# Substitutions in a nanobody modelled against *Anaplasma* ribonuclease P protein

Target, the ribonuclease P protein component from *Anaplasma*: MRLRGVVTLKKRREFSHARFSGRSASSGGLLLQAVEDPAGPSGSAGLVRVGFTVSKKSGNSVVRNRIRRRLRVVAQDVISASAARGFCYVFVSSSRLSYAKVSDLRSSLVSCLKRLKLYTPASD

Starting nanobody (both chains are numbered sequentially, with no antibody scheme): QVQLVQSGGGLVQAGGSLRLSCAASVRLDDILYIGWYRQAPGKQRELVADISDDDNTIYADSGKGRFTISRDNAKNTVYLQMNRLKPEDTAVYYCHAWILNGDITEAWGQGTQVTVSS

The predicted pose of the binder on its target:
Amino acid sequence: MRLRGVVTLKKRREFSHARFSGRSASSGGLLLQAVEDPAGPSGSAGLVRVGFTVSKKSGNSVVRNRIRRRLRVVAQDVISASAARGFCYVFVSSSRLSYAKVSDLRSSLVSCLKRLKLYTPASD
Amino acid sequence: QVQLVQSGGGLVQAGGSLRLSCAASVRLDDILYIGWYRQAPGKQRELVADISDDDNTIYADSGKGRFTISRDNAKNTVYLQMNRLKPEDTAVYYCHAWILNGDITEAWGQGTQVTVSS
Repeated sequence: MRLRGVVTLKKRREFSHARFSGRSASSGGLLLQAVEDPAGPSGSAGLVRVGFTVSKKSGNSVVRNRIRRRLRVVAQDVISASAARGFCYVFVSSSRLSYAKVSDLRSSLVSCLKRLKLYTPASD
Repeated sequence: QVQLVQSGGGLVQAGGSLRLSCAASVRLDDILYIGWYRQAPGKQRELVADISDDDNTIYADSGKGRFTISRDNAKNTVYLQMNRLKPEDTAVYYCHAWILNGDITEAWGQGTQVTVSS
């Protein structure tokens, strides 16, 4: 699934970089890792880069893929509109996310972004 | 509350070895990531190594090839074996974990001093 307004991380090194050099916050069974993008805010044509890690303890492959799909929806919804540019974001999930509503996942993500001081919504 | 109890630091001459231990008050199966950060005087805290719930390990370049992280699930303990220590490894080492216990919560150990003399 191609995400609008974001670019998906694919290489193990990119996930390791977020885990190694980033900073993290958790809410509602979601752990969000954020690290400055080495290419800066203009990298990836200005698009924010995102990655998804679903723990094996979250369930079998069917359950984990469902969690990934839900996280992708929430990331497109929130990250593209409200997350600071120039960062890579990695979503790390627990089994709790298999039962959460999409609206709860969205709230958890916003909470994480606020705690990291990376929440930058368009002014309304 | 999850507690991480550290041991194994101290003073050692360059080229020597130390093993750091971190005992968790919960089962390691309930920990997503556990490992060590270090902070030298005047420097920012940096990750040294960690290990995930499925044994995926990450090492900082500064310790790669010299440091090994391992875990003993029966003792709820992780170990950082540090070999061929250099004066640059002198720092306070902090055990750190992300706990899977209904939510995802953070825990830190008390810190242990490692001093490598030349």

All structures were computed, and each effect reported here reflects a prediction model's score for the interface rather than a measurement.

## Binder residues facing target R19 and F20

The first candidate carried D50G in CDR2, which left predicted affinity about level with that of the starting design. Binder D50 had formed a salt bridge with R19 on a target helix, whereas glycine only grazed the neighbouring F20. Binder Y33 and Y37 gained contacts with target F20, which may have offset the loss of the bridge and of several contacts elsewhere. The substitution was not retained.

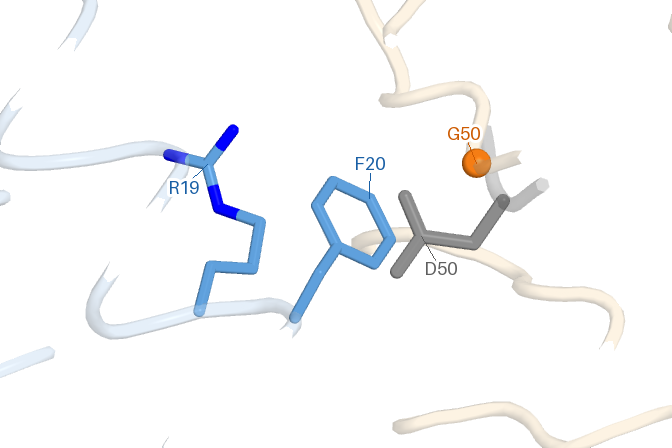
D50G beside target R19 and F20, with the old side chain in gray, the new one in orange and target residues in blue. Throughout, dashed lines are the polar contacts of just the one model drawn; some don't hold up in repeat predictions, and the text doesn't count them.

Y33E, in CDR1, was predicted to destabilize the complex and was set aside. The tyrosine had rested against target R19 and L31. Glutamate formed a salt bridge with R19 and a hydrogen bond to target Q33, but no longer reached L31, and binder L32 and I104 each lost a contact. The new polar interactions apparently did not make up for a ring that could cover both an arginine and a hydrophobic strand residue.

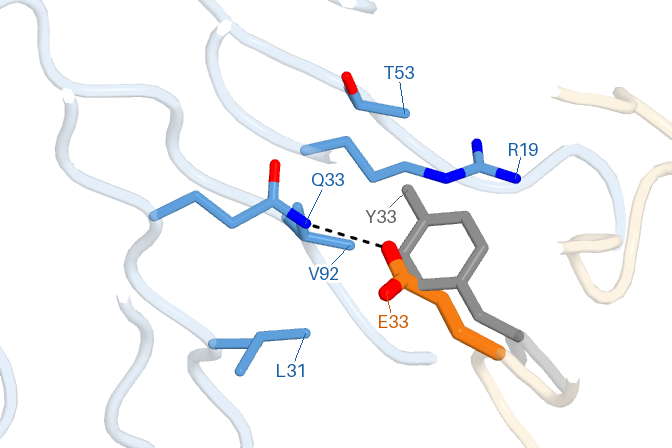
Y33E with target R19, L31, Q33, T53 and V92.

With I58R in CDR2, predicted affinity fell below that of the starting design. The isoleucine had lain against target S16, R19 and F20. Arginine still touched F20 and made a hydrogen bond to S16, but it brought a positive charge close to target R12 and R19. Repulsion from these arginines was a plausible cause of the decline.

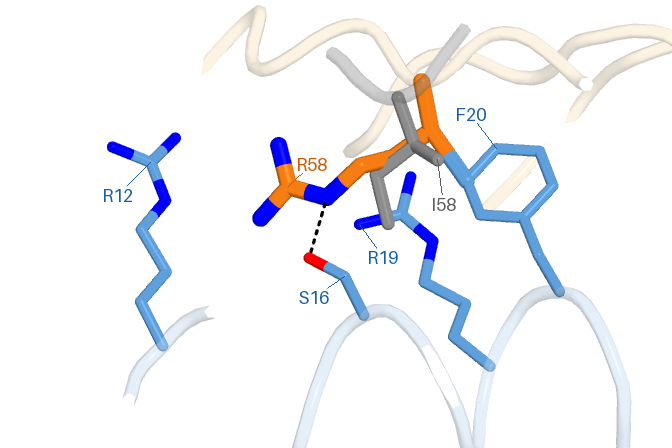
I58R among target R12, S16, R19 and F20.

## CDR3 and the edges of the interface

The CDR3 substitution I104K made the nanobody far less likely to bind, by the model. The isoleucine had nestled among target S26, G29, L30, L31 and S94, with its backbone hydrogen-bonded to S26. The lysine variant could not be placed reliably on the target, so its contacts were unknown. A long, charged side chain was presumably ill suited to this uncharged, partly hydrophobic site.

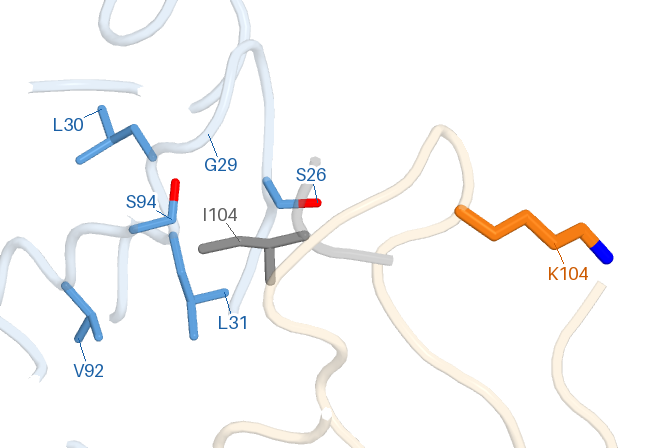
I104K laid onto the earlier design's pose, with target S26, G29, L30, L31, V92 and S94.

D29Q, in CDR1, scored about the same as the starting design and was not carried forward. The aspartate had engaged target K57 through both a salt bridge and a backbone hydrogen bond. Neutral glutamine kept only the backbone bond, suggesting that the charge pair contributed little.

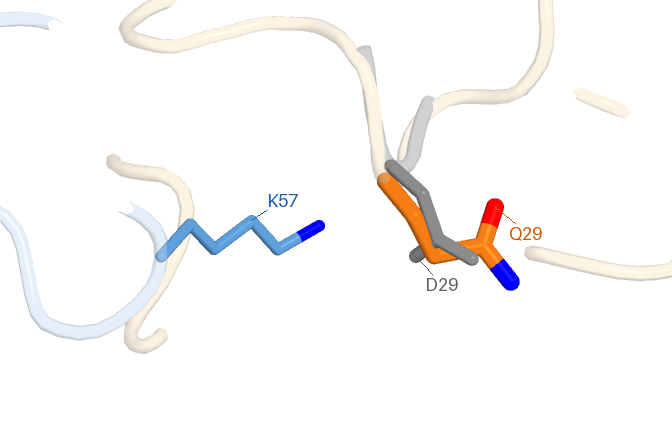
D29Q next to target K57.

Predicted affinity was essentially unchanged by N56Y in CDR2. The backbone hydrogen bond from this binder position to target R19 disappeared, and the tyrosine leaned against target R12 instead. Binder Y33 also lost touch with target L31. The gains and losses appeared to balance, and the starting design remained the best so far.

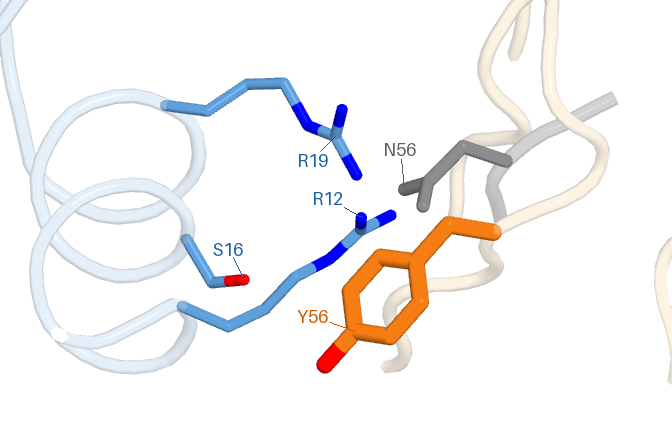
N56Y with target R12, S16 and R19.

The candidate carrying D50A was far inferior to the starting design by the score. Alanine could not form the salt bridge with target R19, and the model found no dependable binding arrangement. Loss of the bridge was an incomplete explanation, however, because glycine had also removed it at no evident cost. The contacts did not reveal why these two small residues differed so much.

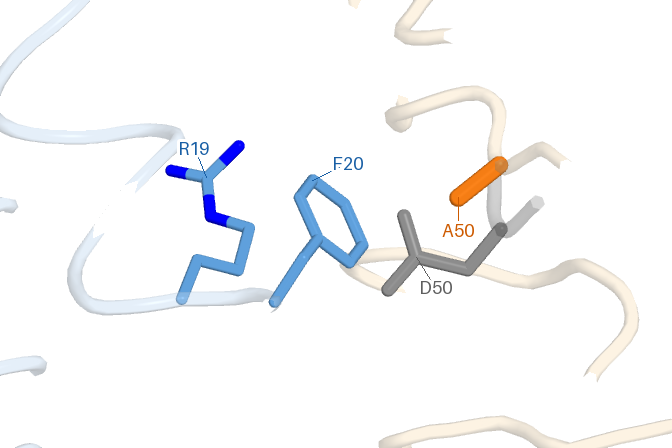
D50A beside target R19 and F20.

D29S was predicted neither to stabilize nor to destabilize the complex appreciably, and it was not kept. Like glutamine, serine preserved the backbone hydrogen bond to target K57 without the salt bridge, while binder L100 lost its contact with target S94. The two substitutions together implied that side-chain identity mattered little at binder position 29.

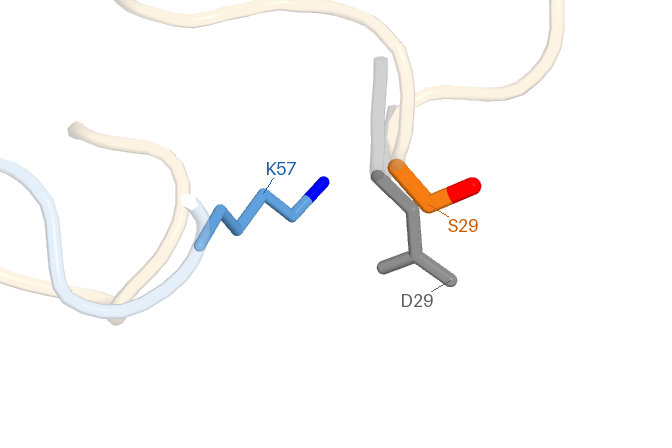
D29S next to target K57.

## CDR3 along the target strands

I104P lowered predicted affinity relative to the starting design. Proline still touched target S26, G29, L31 and S94, but it lost the contact with L30 and the backbone hydrogen bond to S26. Proline has no amide hydrogen to donate and restricts the backbone, either of which could have mattered. New contacts from binder D30, G102 and D103 did not compensate. Taken with the lysine result, this suggested that the site favored a nonpolar side chain on an ordinary backbone.

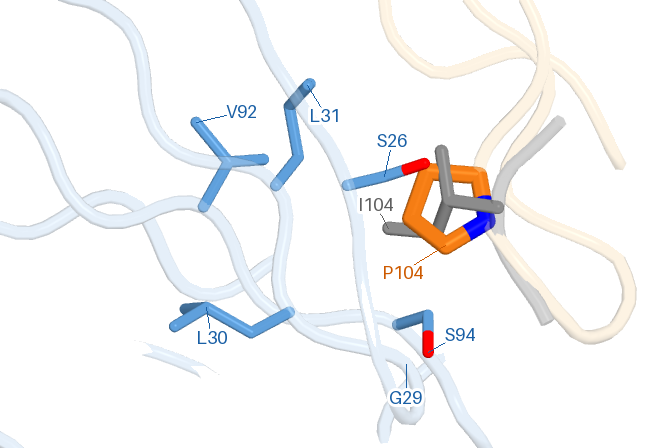
I104P with target S26, G29, L30, L31, V92 and S94.

W98N, also in CDR3, was predicted to destabilize the complex severely. The tryptophan had covered S24 and L31 on the target strands, whereas the small, polar asparagine made no consistent contact with the target. Binder I104 also lost its contact with target L30, and binder N56 its bond to target R19. The broad indole ring probably supplied buried surface and may have helped to position the loop.

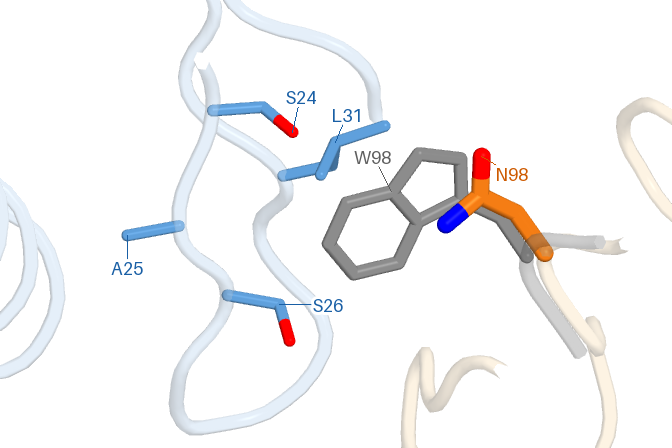
W98N facing target S24, A25, S26 and L31.

By the model, the T105W candidate was about as likely to bind as the starting design, which remained the best so far. Binder T105 had only brushed target S26, and tryptophan formed no lasting contact at all. Although adjacent to I104, this CDR3 position seemed to lie outside the main interface, where a large ring had nothing to cover.

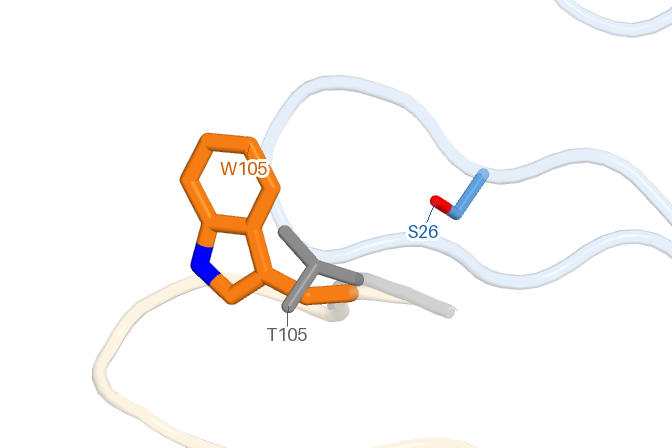
T105W near target S26.

## CDR2 against the target helix

I58T was inferior to the starting design by the score. Threonine replaced the isoleucine's contacts with target S16, R19 and F20 with a hydrogen bond to R19. Meanwhile, binder N56 lost its backbone bond to that arginine, and binder Y33 lost its contact with target L31. A polar side chain here may have disturbed the arrangement around R19, although the contacts did not establish a cause.

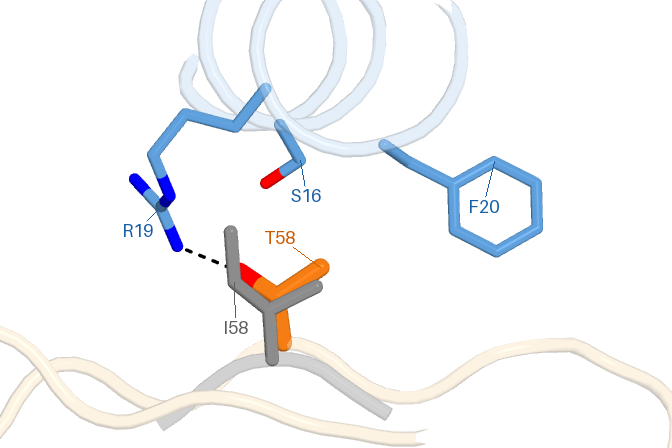
I58T with target S16, R19 and F20.

Predicted affinity fell steeply with D50R. The substitution put a positive charge where aspartate had paired with target R19, and the variant yielded no trustworthy model of the complex. Repulsion and crowding were reasonable suspects, but neutral alanine had fared similarly, so charge reversal need not have been the whole cause.

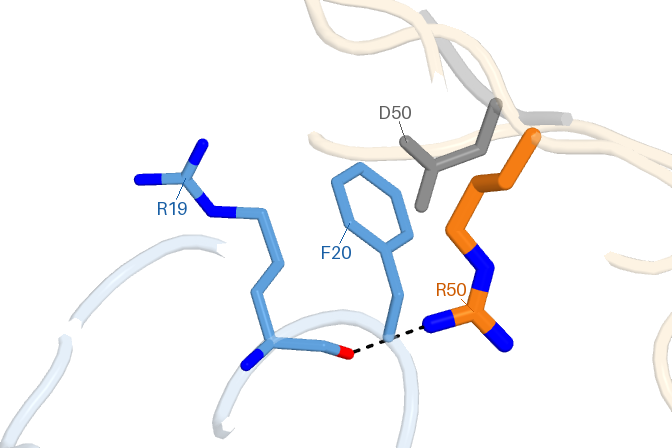
D50R beside target R19 and F20.

T57P made no clear difference to the score and was not adopted. Binder T57 had been in only marginal contact with target R19, and proline did not engage the target consistently. With no other contacts changed, this CDR2 position appeared to contribute little and to tolerate a constrained backbone.

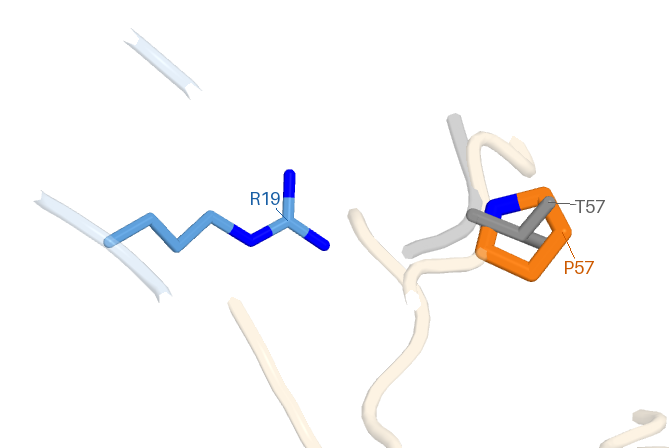
T57P near target R19.

For N56H, predicted affinity again matched that of the starting design, which was retained. Histidine kept the backbone hydrogen bond to target R19 and both touched and hydrogen-bonded to target R12. However, binder Y33 lost its contact with target L31, and binder W98 its contact with target S24. As with tyrosine, reaching R12 brought no net benefit.

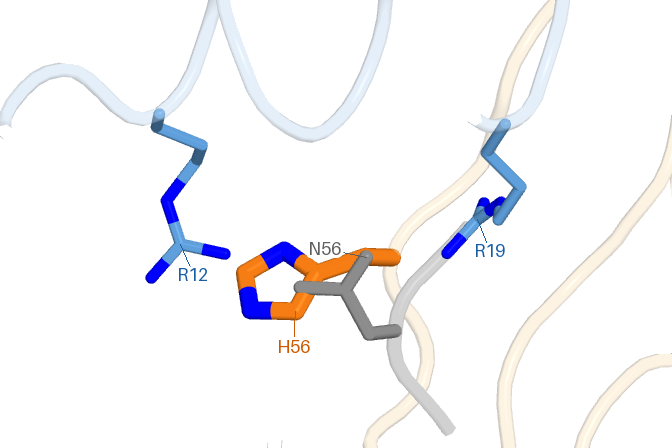
N56H with target R12 and R19.

## The target S94–R96 loop and the R19 helix

L100D, in CDR3, was predicted to stabilize the complex greatly, and this candidate became the best design so far. The leucine had simply rested against target S94. Aspartate kept that contact and added a hydrogen bond to the backbone of target S95.

The surrounding loop also engaged more fully. Binder W98 reached target S26, binder G102 made a backbone hydrogen bond to target S94, and binder I104 formed a backbone-to-backbone bond with target G28. Against this, binder L32 lost its contact with target V92, and binder D103 its bond to target G29. A short hydrogen-bond acceptor probably suited this serine-rich target loop better than leucine did, helping to seat CDR3 as a whole.

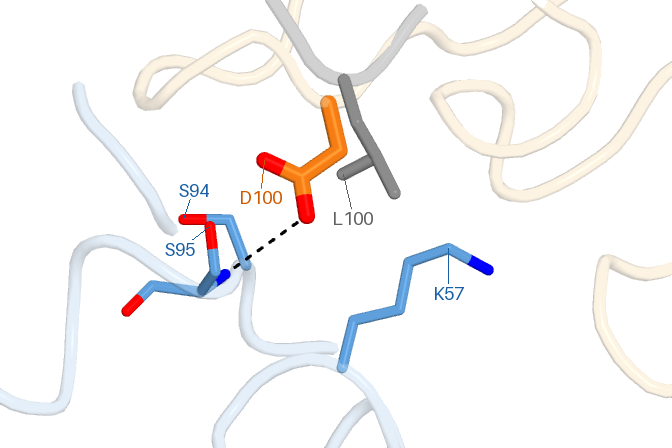
L100D with target K57, S94 and S95.

Added to the L100D design, D50Y caused a large drop in predicted affinity and was discarded. The salt bridge with target R19 was lost, and the tyrosine made only glancing contact with that residue. Binder D30, Y33 and N56 gained polar interactions with target K57, R19 and R12, respectively, without rescuing the score. Among the replacements for D50, only glycine had been tolerated, so this site may have had little use for any side chain that could not pair with R19.

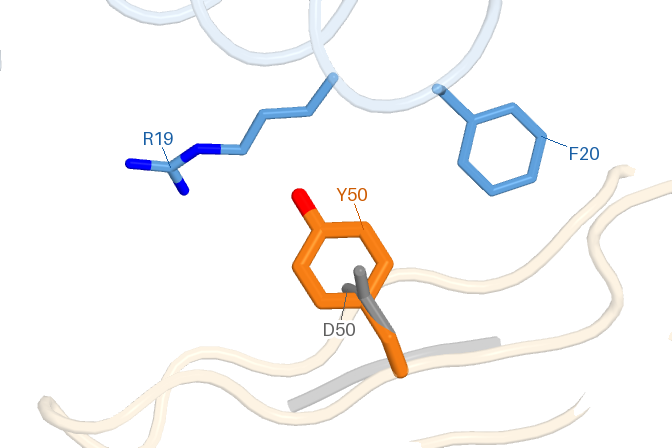
D50Y beside target R19 and F20.

I58G, also made on the L100D design, was superior to it by the score and was carried forward. Glycine gave up the isoleucine's close contacts and only skimmed target R19 and F20. Binder D50, however, now lay closely against both residues, and binder D54 gained a contact with target K56. Removing the side chain may have let CDR2 settle nearer the helix. This would fit the poorer results with arginine and threonine, which still occupied that space while adding charge or polarity.

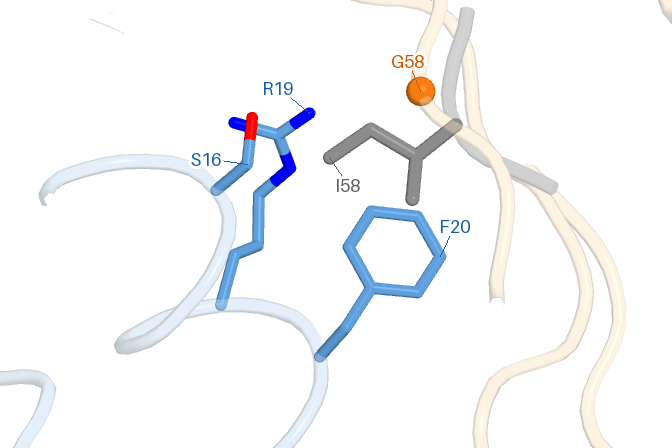
I58G with target S16, R19 and F20.

## The resulting complex

The best design overall carried I58G/L100D. Its interface was modelled with confidence, and its predicted affinity was far above that of the starting nanobody.

Final sequence: QVQLVQSGGGLVQAGGSLRLSCAASVRLDDILYIGWYRQAPGKQRELVADISDDDNTGYADSGKGRFTISRDNAKNTVYLQMNRLKPEDTAVYYCHAWIDNGDITEAWGQGTQVTVSS

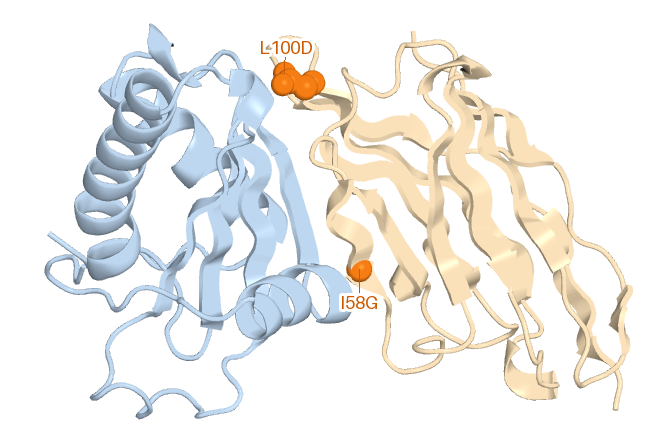
The whole final complex, with the target in pale blue, the binder in pale orange and the side chains that differ from the start as orange spheres.

## Binder features favored by this target

On the target strands and adjoining loops, the predictions favored a CDR3 that combined nonpolar cover with backbone hydrogen bonding. Binder W98 provided a large aromatic surface over target S24, S26 and L31. Binder I104 provided a branched hydrophobic side chain near target L30 and L31, with backbone bonds to target S26 and G28. At binder position 100, aspartate was strongly preferred to leucine and bonded to target S95, while the backbones of binder N101 and G102 engaged target R96 and S94.

At the target helix, the predictions favored binder D50 paired with target R19, no side chain at binder position 58, and an aromatic residue at binder position 33, where tyrosine spanned target R19, L31 and V92. Binder framework residues L47 and A60 bordered target F20, and binder D53 and D54 contacted target S55–K57, but these four positions were not varied. Binder positions 29, 56, 57 and 105 accepted the substitutions tried without clear gain or loss.

The binder changes to avoid, according to the model, were glutamate at 33; alanine, arginine or tyrosine at 50; arginine or threonine at 58; asparagine at 98; and lysine or proline at 104. Every added positive charge scored poorly against this basic target, yet an added negative charge was no guarantee of benefit. The predictions favored an acid where it kept the existing contact and added a hydrogen bond, and disfavored one that displaced a ring from hydrophobic target surface.